User: One arginine on a helix of my target, an ANTAR domain-containing protein from Actinomycetes, is surrounded by glutamates from an antibody Fv.

The target sequence is: MAGQLQLALNSRIIIEQAKGILAERLRITPDEAFVTLRRYARDHNHPLTGLAGDVIHGTARITGDG

The starting Fv is: VH: QVQLQESGPGLVKPSETLSLTCTVSGGSISDSYEFWGWIRQPPGKGLEWIGSIFFSGIAEYNPSLKSRVTISVDTSKNQFSLKMNSMTAADTAVYYCARGFELGVYDNYPDGSEIFDYWGQGTLVTVSS VL: QSALTQPPSVSGAPGQRVAISCTGSSANIGLGSSIHWYQQLPRTAPKLLIYGNSNRPSGVPDRFSGSQSGTSASLVITGLQPEDEADYFCQSFDRSTKVNVFGTGTKVTVL

Structure prediction before any mutation:
Amino acid sequence: MAGQLQLALNSRIIIEQAKGILAERLRITPDEAFVTLRRYARDHNHPLTGLAGDVIHGTARITGDG
Amino acid sequence: QVQLQESGPGLVKPSETLSLTCTVSGGSISDSYEFWGWIRQPPGKGLEWIGSIFFSGIAEYNPSLKSRVTISVDTSKNQFSLKMNSMTAADTAVYYCARGFELGVYDNYPDGSEIFDYWGQGTLVTVSS
Amino acid sequence: QSALTQPPSVSGAPGQRVAISCTGSSANIGLGSSIHWYQQLPRTAPKLLIYGNSNRPSGVPDRFSGSQSGTSASLVITGLQPEDEADYFCQSFDRSTKVNVFGTGTKVTVL
């Protein structure tokens, strides 16, 4: 089953880049940054990859509180 | 192929603590986009999500259970665990562990949601004196 | 007490079409939220049947299909077969309660 849910290369690159940016900005680990991104995306009904793109381009403001 | 197996006692006395472990084989618990969940089903009833944990140790819980539940992970043993305090007869259920995959990593899904694509066989926990 | 409501049972003869509804709210189905479906054969663990509203995992027959509109989702089984007799659950994330919520469940009976 998991093999059918292949992660697209572009989406993974964008998410990993956003993780690095957010980790540096918030002084947290990349794993914590991923969980932060995921929580924000769920809480705001925002596509995760789109949110990651907004972080990369400096148009998203994410705090530790979500 | 990922496989999950629950282990722990099948009988717990009222007010005591349930402790279950899920052993993962055929894959690593340390995957970047997977969450490891506990879900229960009272006999003849529906499914209730208890909580999920990321391999880093960050957990999320069903708010209705959060005050008495702790989920933990041991990456060196490829295992994750459930503790549930203050058990009552209402907690009698089949307890499942499951792998949750983060669907939001694809552009066309509007939110981050878990799909539970691999399940353990389940273990019945009876709360009785 | 689930936020996702399903009919308790539906039935059909072999070869017929049955549909299972999953009714929720804007917090869990609306606004393009992803809905997943699970099949639970008697005395077995649930098995993922449909994910992301309409996608079938490998090994799931094409007689199973899913859809979502508004605050409702539907699982359709065409060409109903005796082995389809099982419980079926929908699932989504509820943003208001922060819960991975499962539907109330539907028993499919093959007559």

How do they meet?

Advisor: That arginine is target R38. With HC and LC for the heavy and light chains, each numbered sequentially, its salt-bridge partners are HC E60, E102 and E114. HC aromatic residues cover target I15, F34 and V35, while LC loops meet target R42, D43 and N45. All structures and binding effects here are computed, and would take experiments to confirm.

User: In CDR-L3, LC F93 rests against target R42, and LC R95 against target N45. Good or bad for binding: LC F93→L with R95→E?

Advisor: Very bad, by prediction. No reliable pose emerges, but losing the ring and putting a negative charge near target D43 could both hurt. The starting Fv remains the working design.

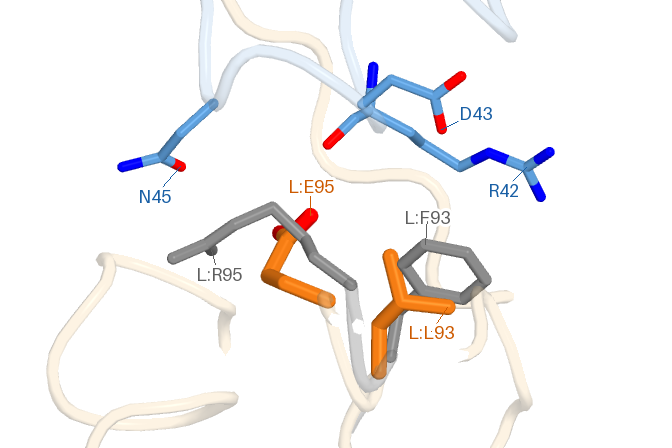
LC F93→L and R95→E are overlaid on the earlier pose near target R42, D43 and N45, with old side chains gray, new ones orange and target residues blue. Only one of the repeated predictions is pictured each time, with dashes for its possible hydrogen bonds; the text follows the consensus of the predictions, so the two can differ.

User: HC Y33 in CDR-H1 lies against target R12, I15 and F34 and hydrogen-bonds to E16. HC E60 in CDR-H2 pairs with target R38, R39 and R42, and HC Y106 in CDR-H3 touches target L7. Will the target be bound less tightly after HC Y33→F, E60→D and Y106→G?

Advisor: Yes, much less tightly, the prediction says, so the edits are dropped. The pose is uncertain. A missing hydroxyl, a shorter acid and a deleted ring are all plausible causes.

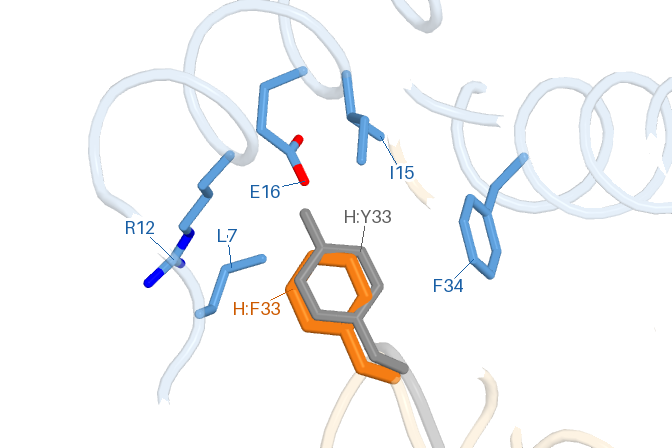
HC Y33→F is overlaid on the earlier pose beside target L7, R12, I15, E16 and F34.

User: HC F54 in CDR-H2 sits against target D31, F34 and V35. Summarise the binding consequence of the HC F54→Y variant.

Advisor: Essentially unaltered predicted binding, so the working design stands. The tyrosine keeps target F34 and V35 and hydrogen-bonds to R38. HC D31 gains a salt bridge to target R12, but HC F35 leaves target F34, so gains and losses may cancel.

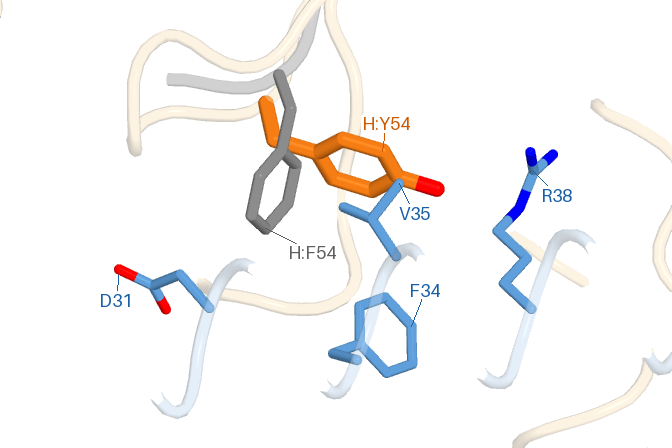
HC F54→Y is shown with target D31, F34, V35 and R38.

User: HC F101 in CDR-H3 leans on target L5, and LC P57 in CDR-L2 grazes target Q4. Is binding preserved, improved, or reduced following HC F101→W and LC P57→W?

Advisor: Reduced, as modelled, and neither is kept. The bulky indoles may crowd the target's N-terminal end, though there is no dependable pose to show it.

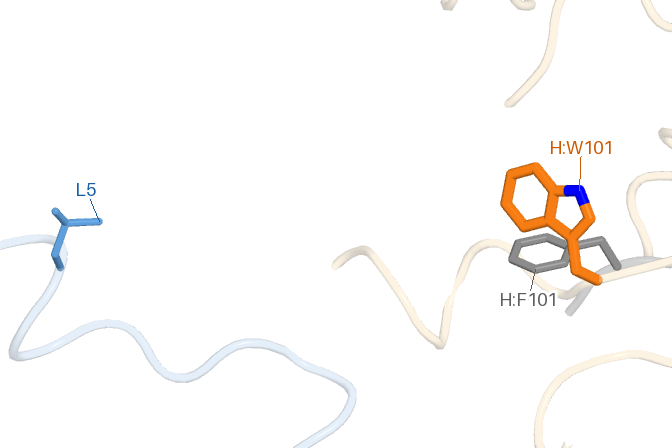
HC F101→W is shown with target L5.

User: HC A59 in CDR-H2 brushes target R39, and LC R95 contacts target N45. Should HC A59→S with LC R95→G go into the affinity-maturation round?

Advisor: No; the pair is predicted to undermine binding. Its placement on the target is unresolved. Glycine removes the arginine side chain and may loosen CDR-L3, but the serine could contribute too.

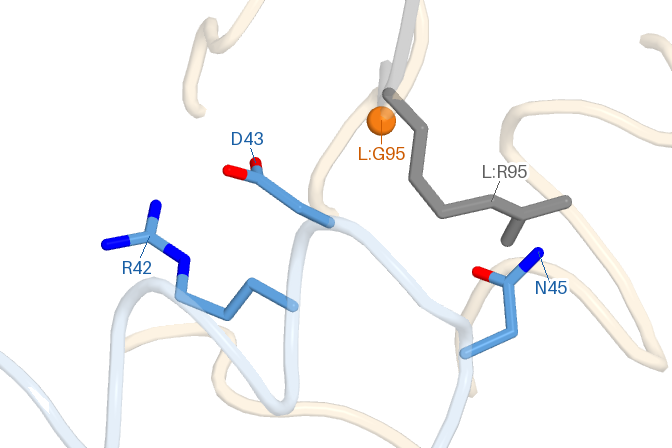
LC R95→G is shown with target R42, D43 and N45.

User: HC E60 faces the target's arginine cluster, while LC R56 in CDR-L2 has no consistent partner. Good or bad for binding: HC E60→T with LC R56→M?

Advisor: Bad, with a large predicted loss and no trustworthy pose, so both are discarded. Threonine cannot form salt bridges with target R38, R39 and R42. That is a likely cost, although the LC edit could act indirectly.

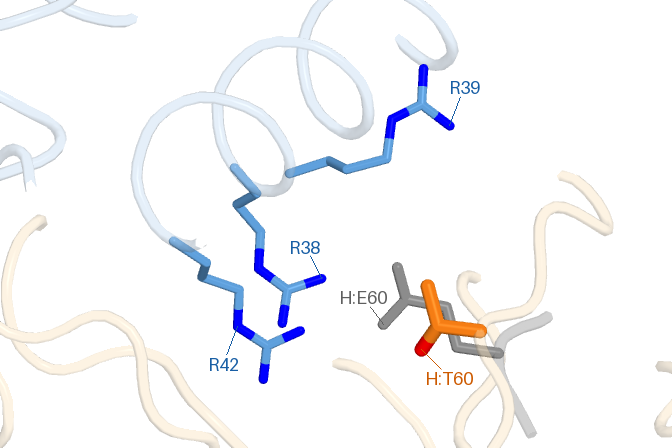
HC E60→T is shown with target R38, R39 and R42.

User: HC Y33 hydrogen-bonds to target E16, HC Y106 meets target L7, and LC S58 in CDR-L2 meets target Q4. Will the target be bound less tightly after HC Y33→F, HC Y106→H and LC S58→I?

Advisor: Yes, less tightly in the prediction, and the working design is unchanged. Phenylalanine lacks the hydroxyl for target E16, which may matter, but the geometry is unsettled and the edits cannot be separated.

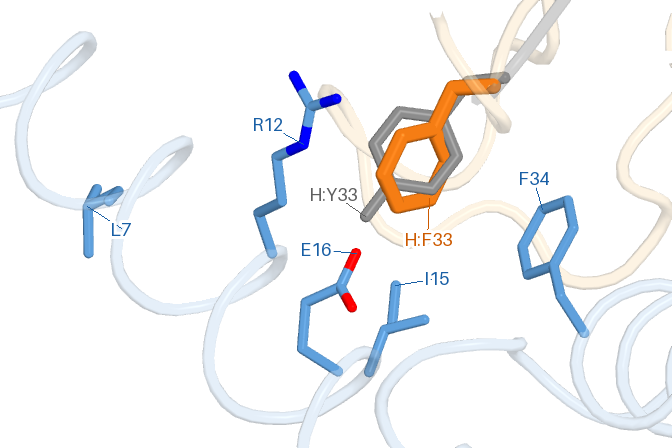
HC Y33→F is shown with target L7, R12, I15, E16 and F34.

User: LC L31 in CDR-L1 has a backbone hydrogen bond with target N45. Summarise the binding consequence of LC L31→T.

Advisor: Computed binding is about the same, and the edit is not adopted. Threonine only skims target N45, suggesting that the earlier bond contributes little.

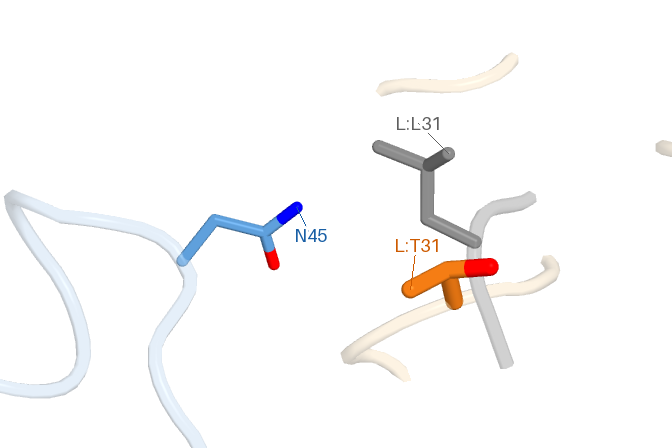
LC L31→T is shown by target N45, with the old binder overlaid on the new pose.

User: HC F54 contacts target D31, F34 and V35, HC D111 in CDR-H3 has no stable contact, and LC L31 bonds to target N45. Is binding preserved, improved, or reduced following HC F54→Y, HC D111→P and LC L31→A?

Advisor: Improved, by prediction, and this becomes the working design. HC P111 nestles against target A41, R42, N45, H46 and P47, where a helix runs into a loop. HC Y54 hydrogen-bonds to target R38, HC Y33 gains a bond to target K19, and LC A31 just reaches target N45. Proline may steady CDR-H3 in a fitting shape, but no variant tests it alone.

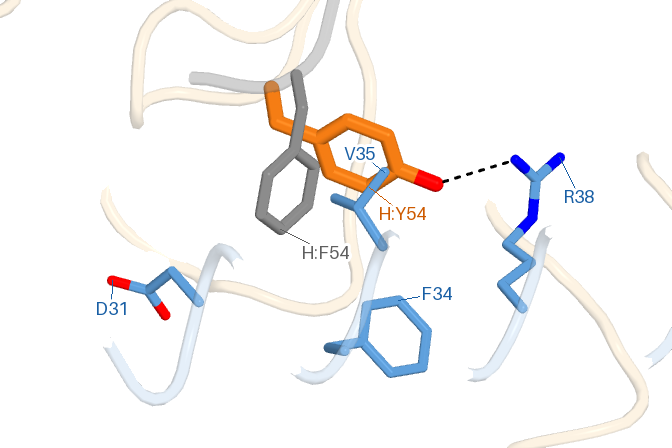
HC F54→Y is shown with target D31, F34, V35 and R38.

User: HC D31 in CDR-H1 now grazes target R12. LC framework residue Y51 rests on target L5 and bonds to the Q6 backbone, while LC R95 bonds to target N45. Should HC D31→N, LC Y51→N and LC R95→V go into the maturation round?

Advisor: No; together they are expected to weaken binding. Neither asparagine holds a contact, LC V95 only brushes target R42 and D43, and HC Y33 loses target I15. The interface probably suffers from thinning in several places.

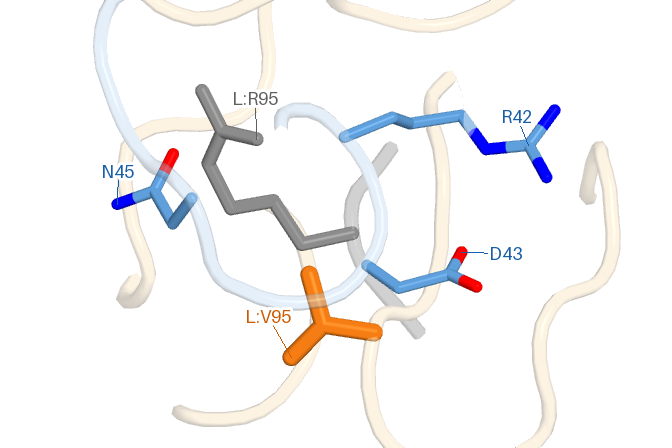
LC R95→V is shown with target R42, D43 and N45.

User: LC P57 lies against target Q4 in the working design. Good or bad for binding: LC P57→T?

Advisor: Neither, as modelled, so proline stays. Threonine makes no lasting contact, and HC S32 loses a hydrogen bond to target D31. Both interactions appear dispensable.

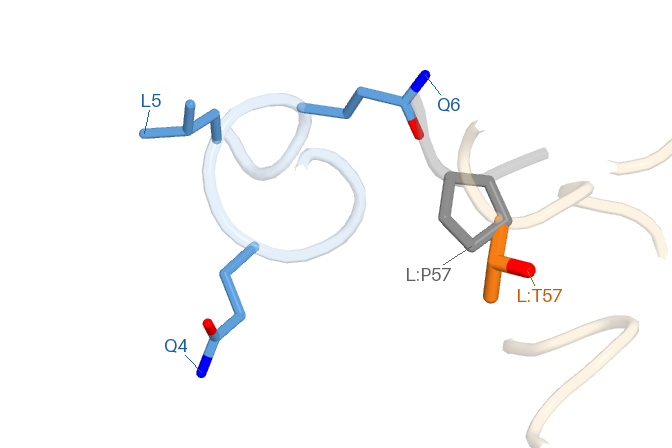
LC P57→T is shown with target Q4, L5 and Q6.

User: HC F35 in CDR-H1 now hardly reaches target R38, and HC A59 has a backbone hydrogen bond with target R39. Will the target be bound less tightly after HC F35→L and A59→T?

Advisor: No, more tightly, according to the prediction, and both join the working design. HC L35 packs against target R38, and HC T59 keeps the backbone bond. HC Y54 also settles against target R38 and HC D107 bonds to target T49, though HC Y33 loses its bond to target K19. Leucine may fit beside the arginine better than a rigid ring, but the gain belongs to the pair.

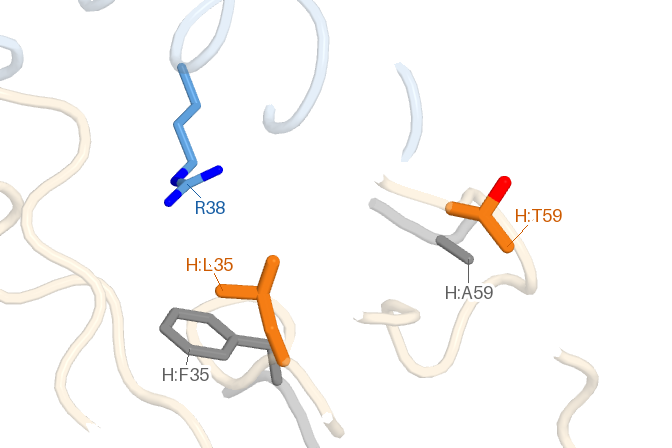
HC F35→L and A59→T are shown with target R38.

User: HC Y54 contacts target F34, V35 and R38. In CDR-H3, HC V105 covers target I15 and F34, and HC P111 meets target A41, R42 and H46. Summarise the binding consequence of HC Y54→F, V105→L and P111→D.

Advisor: Greatly reduced predicted binding, so none is kept. The pose shifts, HC F54 cannot hydrogen-bond to target R38, HC D111 disengages, and HC L105 meets target L7, F34 and L48. The reversions may remove anchors while the larger leucine displaces the target.

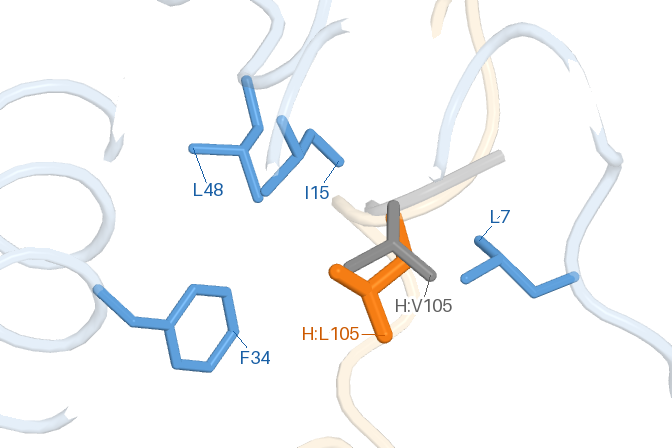
HC V105→L is shown with target L7, I15, F34 and L48.

User: HC F55 in CDR-H2 lies against target D31. Is binding preserved, improved, or reduced following HC F55→R?

Advisor: Improved, as computed, and the edit enters the working design. The arginine forms a salt bridge with target D31, which probably suits a carboxylate better than a nonpolar ring does. HC S56 also meets that aspartate and HC Y33 regains target K19, although HC D107 loses its bond to target T49.

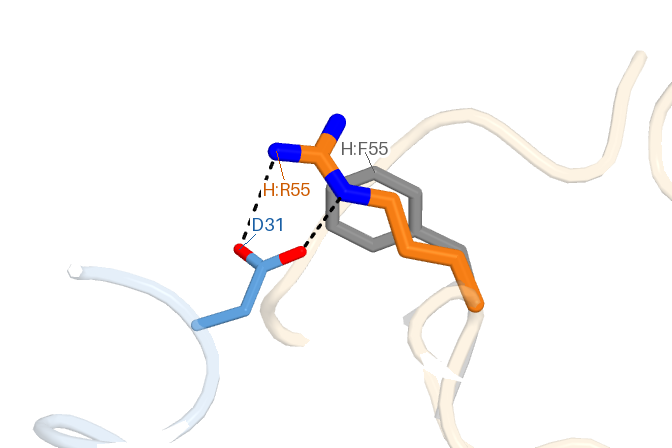
HC F55→R is shown with target D31.

User: HC G104 in CDR-H3 skims target I15, L48 and T49. LC R95 bonds to the backbone of target R42 and D43 and rests on N45. Should HC G104→T with LC R95→T go into the maturation round?

Advisor: No; modelled binding falls. HC T104 makes the same faint contacts, LC T95 merely grazes target R42, and HC Y33 loses target K19. Threonine is probably too short to replace the arginine's bonds to the backbone, though either edit could contribute.

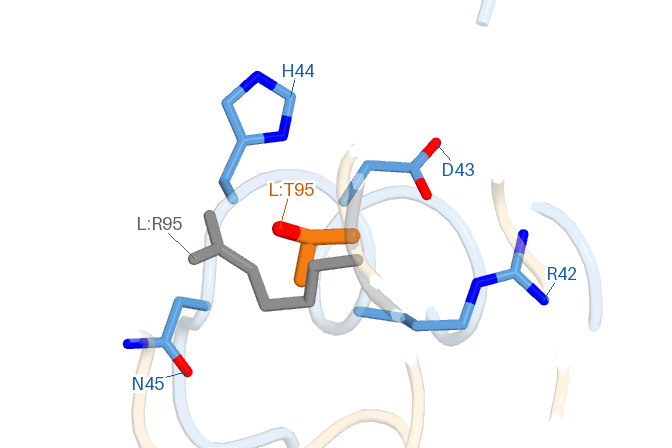
LC R95→T is shown with target R42, D43, H44 and N45.

User: Which design is best overall?

Advisor: The working design carrying HC F35→L, F54→Y, F55→R, A59→T and D111→P, with LC L31→A. It is predicted to bind far better than the start, with moderate confidence in the interface.

Its sequence is: VH: QVQLQESGPGLVKPSETLSLTCTVSGGSISDSYELWGWIRQPPGKGLEWIGSIYRSGITEYNPSLKSRVTISVDTSKNQFSLKMNSMTAADTAVYYCARGFELGVYDNYPPGSEIFDYWGQGTLVTVSS VL: QSALTQPPSVSGAPGQRVAISCTGSSANIGAGSSIHWYQQLPRTAPKLLIYGNSNRPSGVPDRFSGSQSGTSASLVITGLQPEDEADYFCQSFDRSTKVNVFGTGTKVTVL

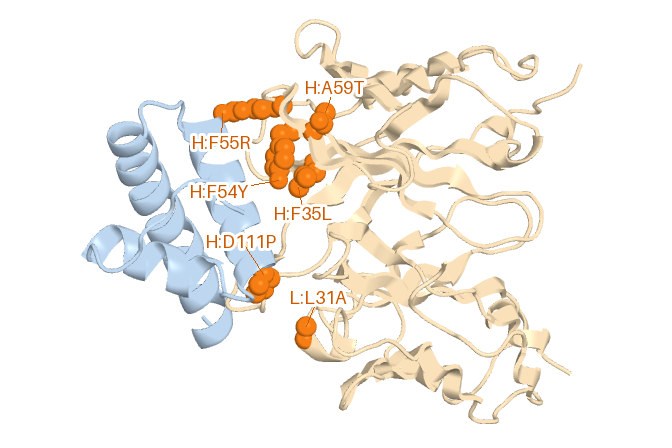
The whole final complex shows the target in pale blue and the binder in pale orange, with side chains that differ from the start as orange spheres.

User: What does this target want from a binder?

Advisor: The predictions favor complementary charges: glutamate at HC 60 facing target R38, R39 and R42, another at HC 102 for target R38, and lysine at LC 98 for target D43. Arginine at HC 55, facing target D31, is the only gain traced to a single edit.

They also favor tyrosines that both pack and hydrogen-bond, with HC Y33 along target R12, I15, E16 and K19, and HC Y54 by target F34, V35 and R38, though the latter is neutral alone. Nonpolar side chains complete the fit: HC L35 on target R38, HC V105 on target I15 and F34, and HC P111 by target A41 and H46. LC F93 covers target R42, and the long LC R95 reaches the target backbone beside it.

They disfavor shortening or neutralising HC E60, removing the HC Y33 hydroxyl, replacing LC R95, adding tryptophans near the target's N-terminus, and reverting HC Y54 and P111 while enlarging V105. Each of these warnings comes from combined edits, so the individual costs remain inferences.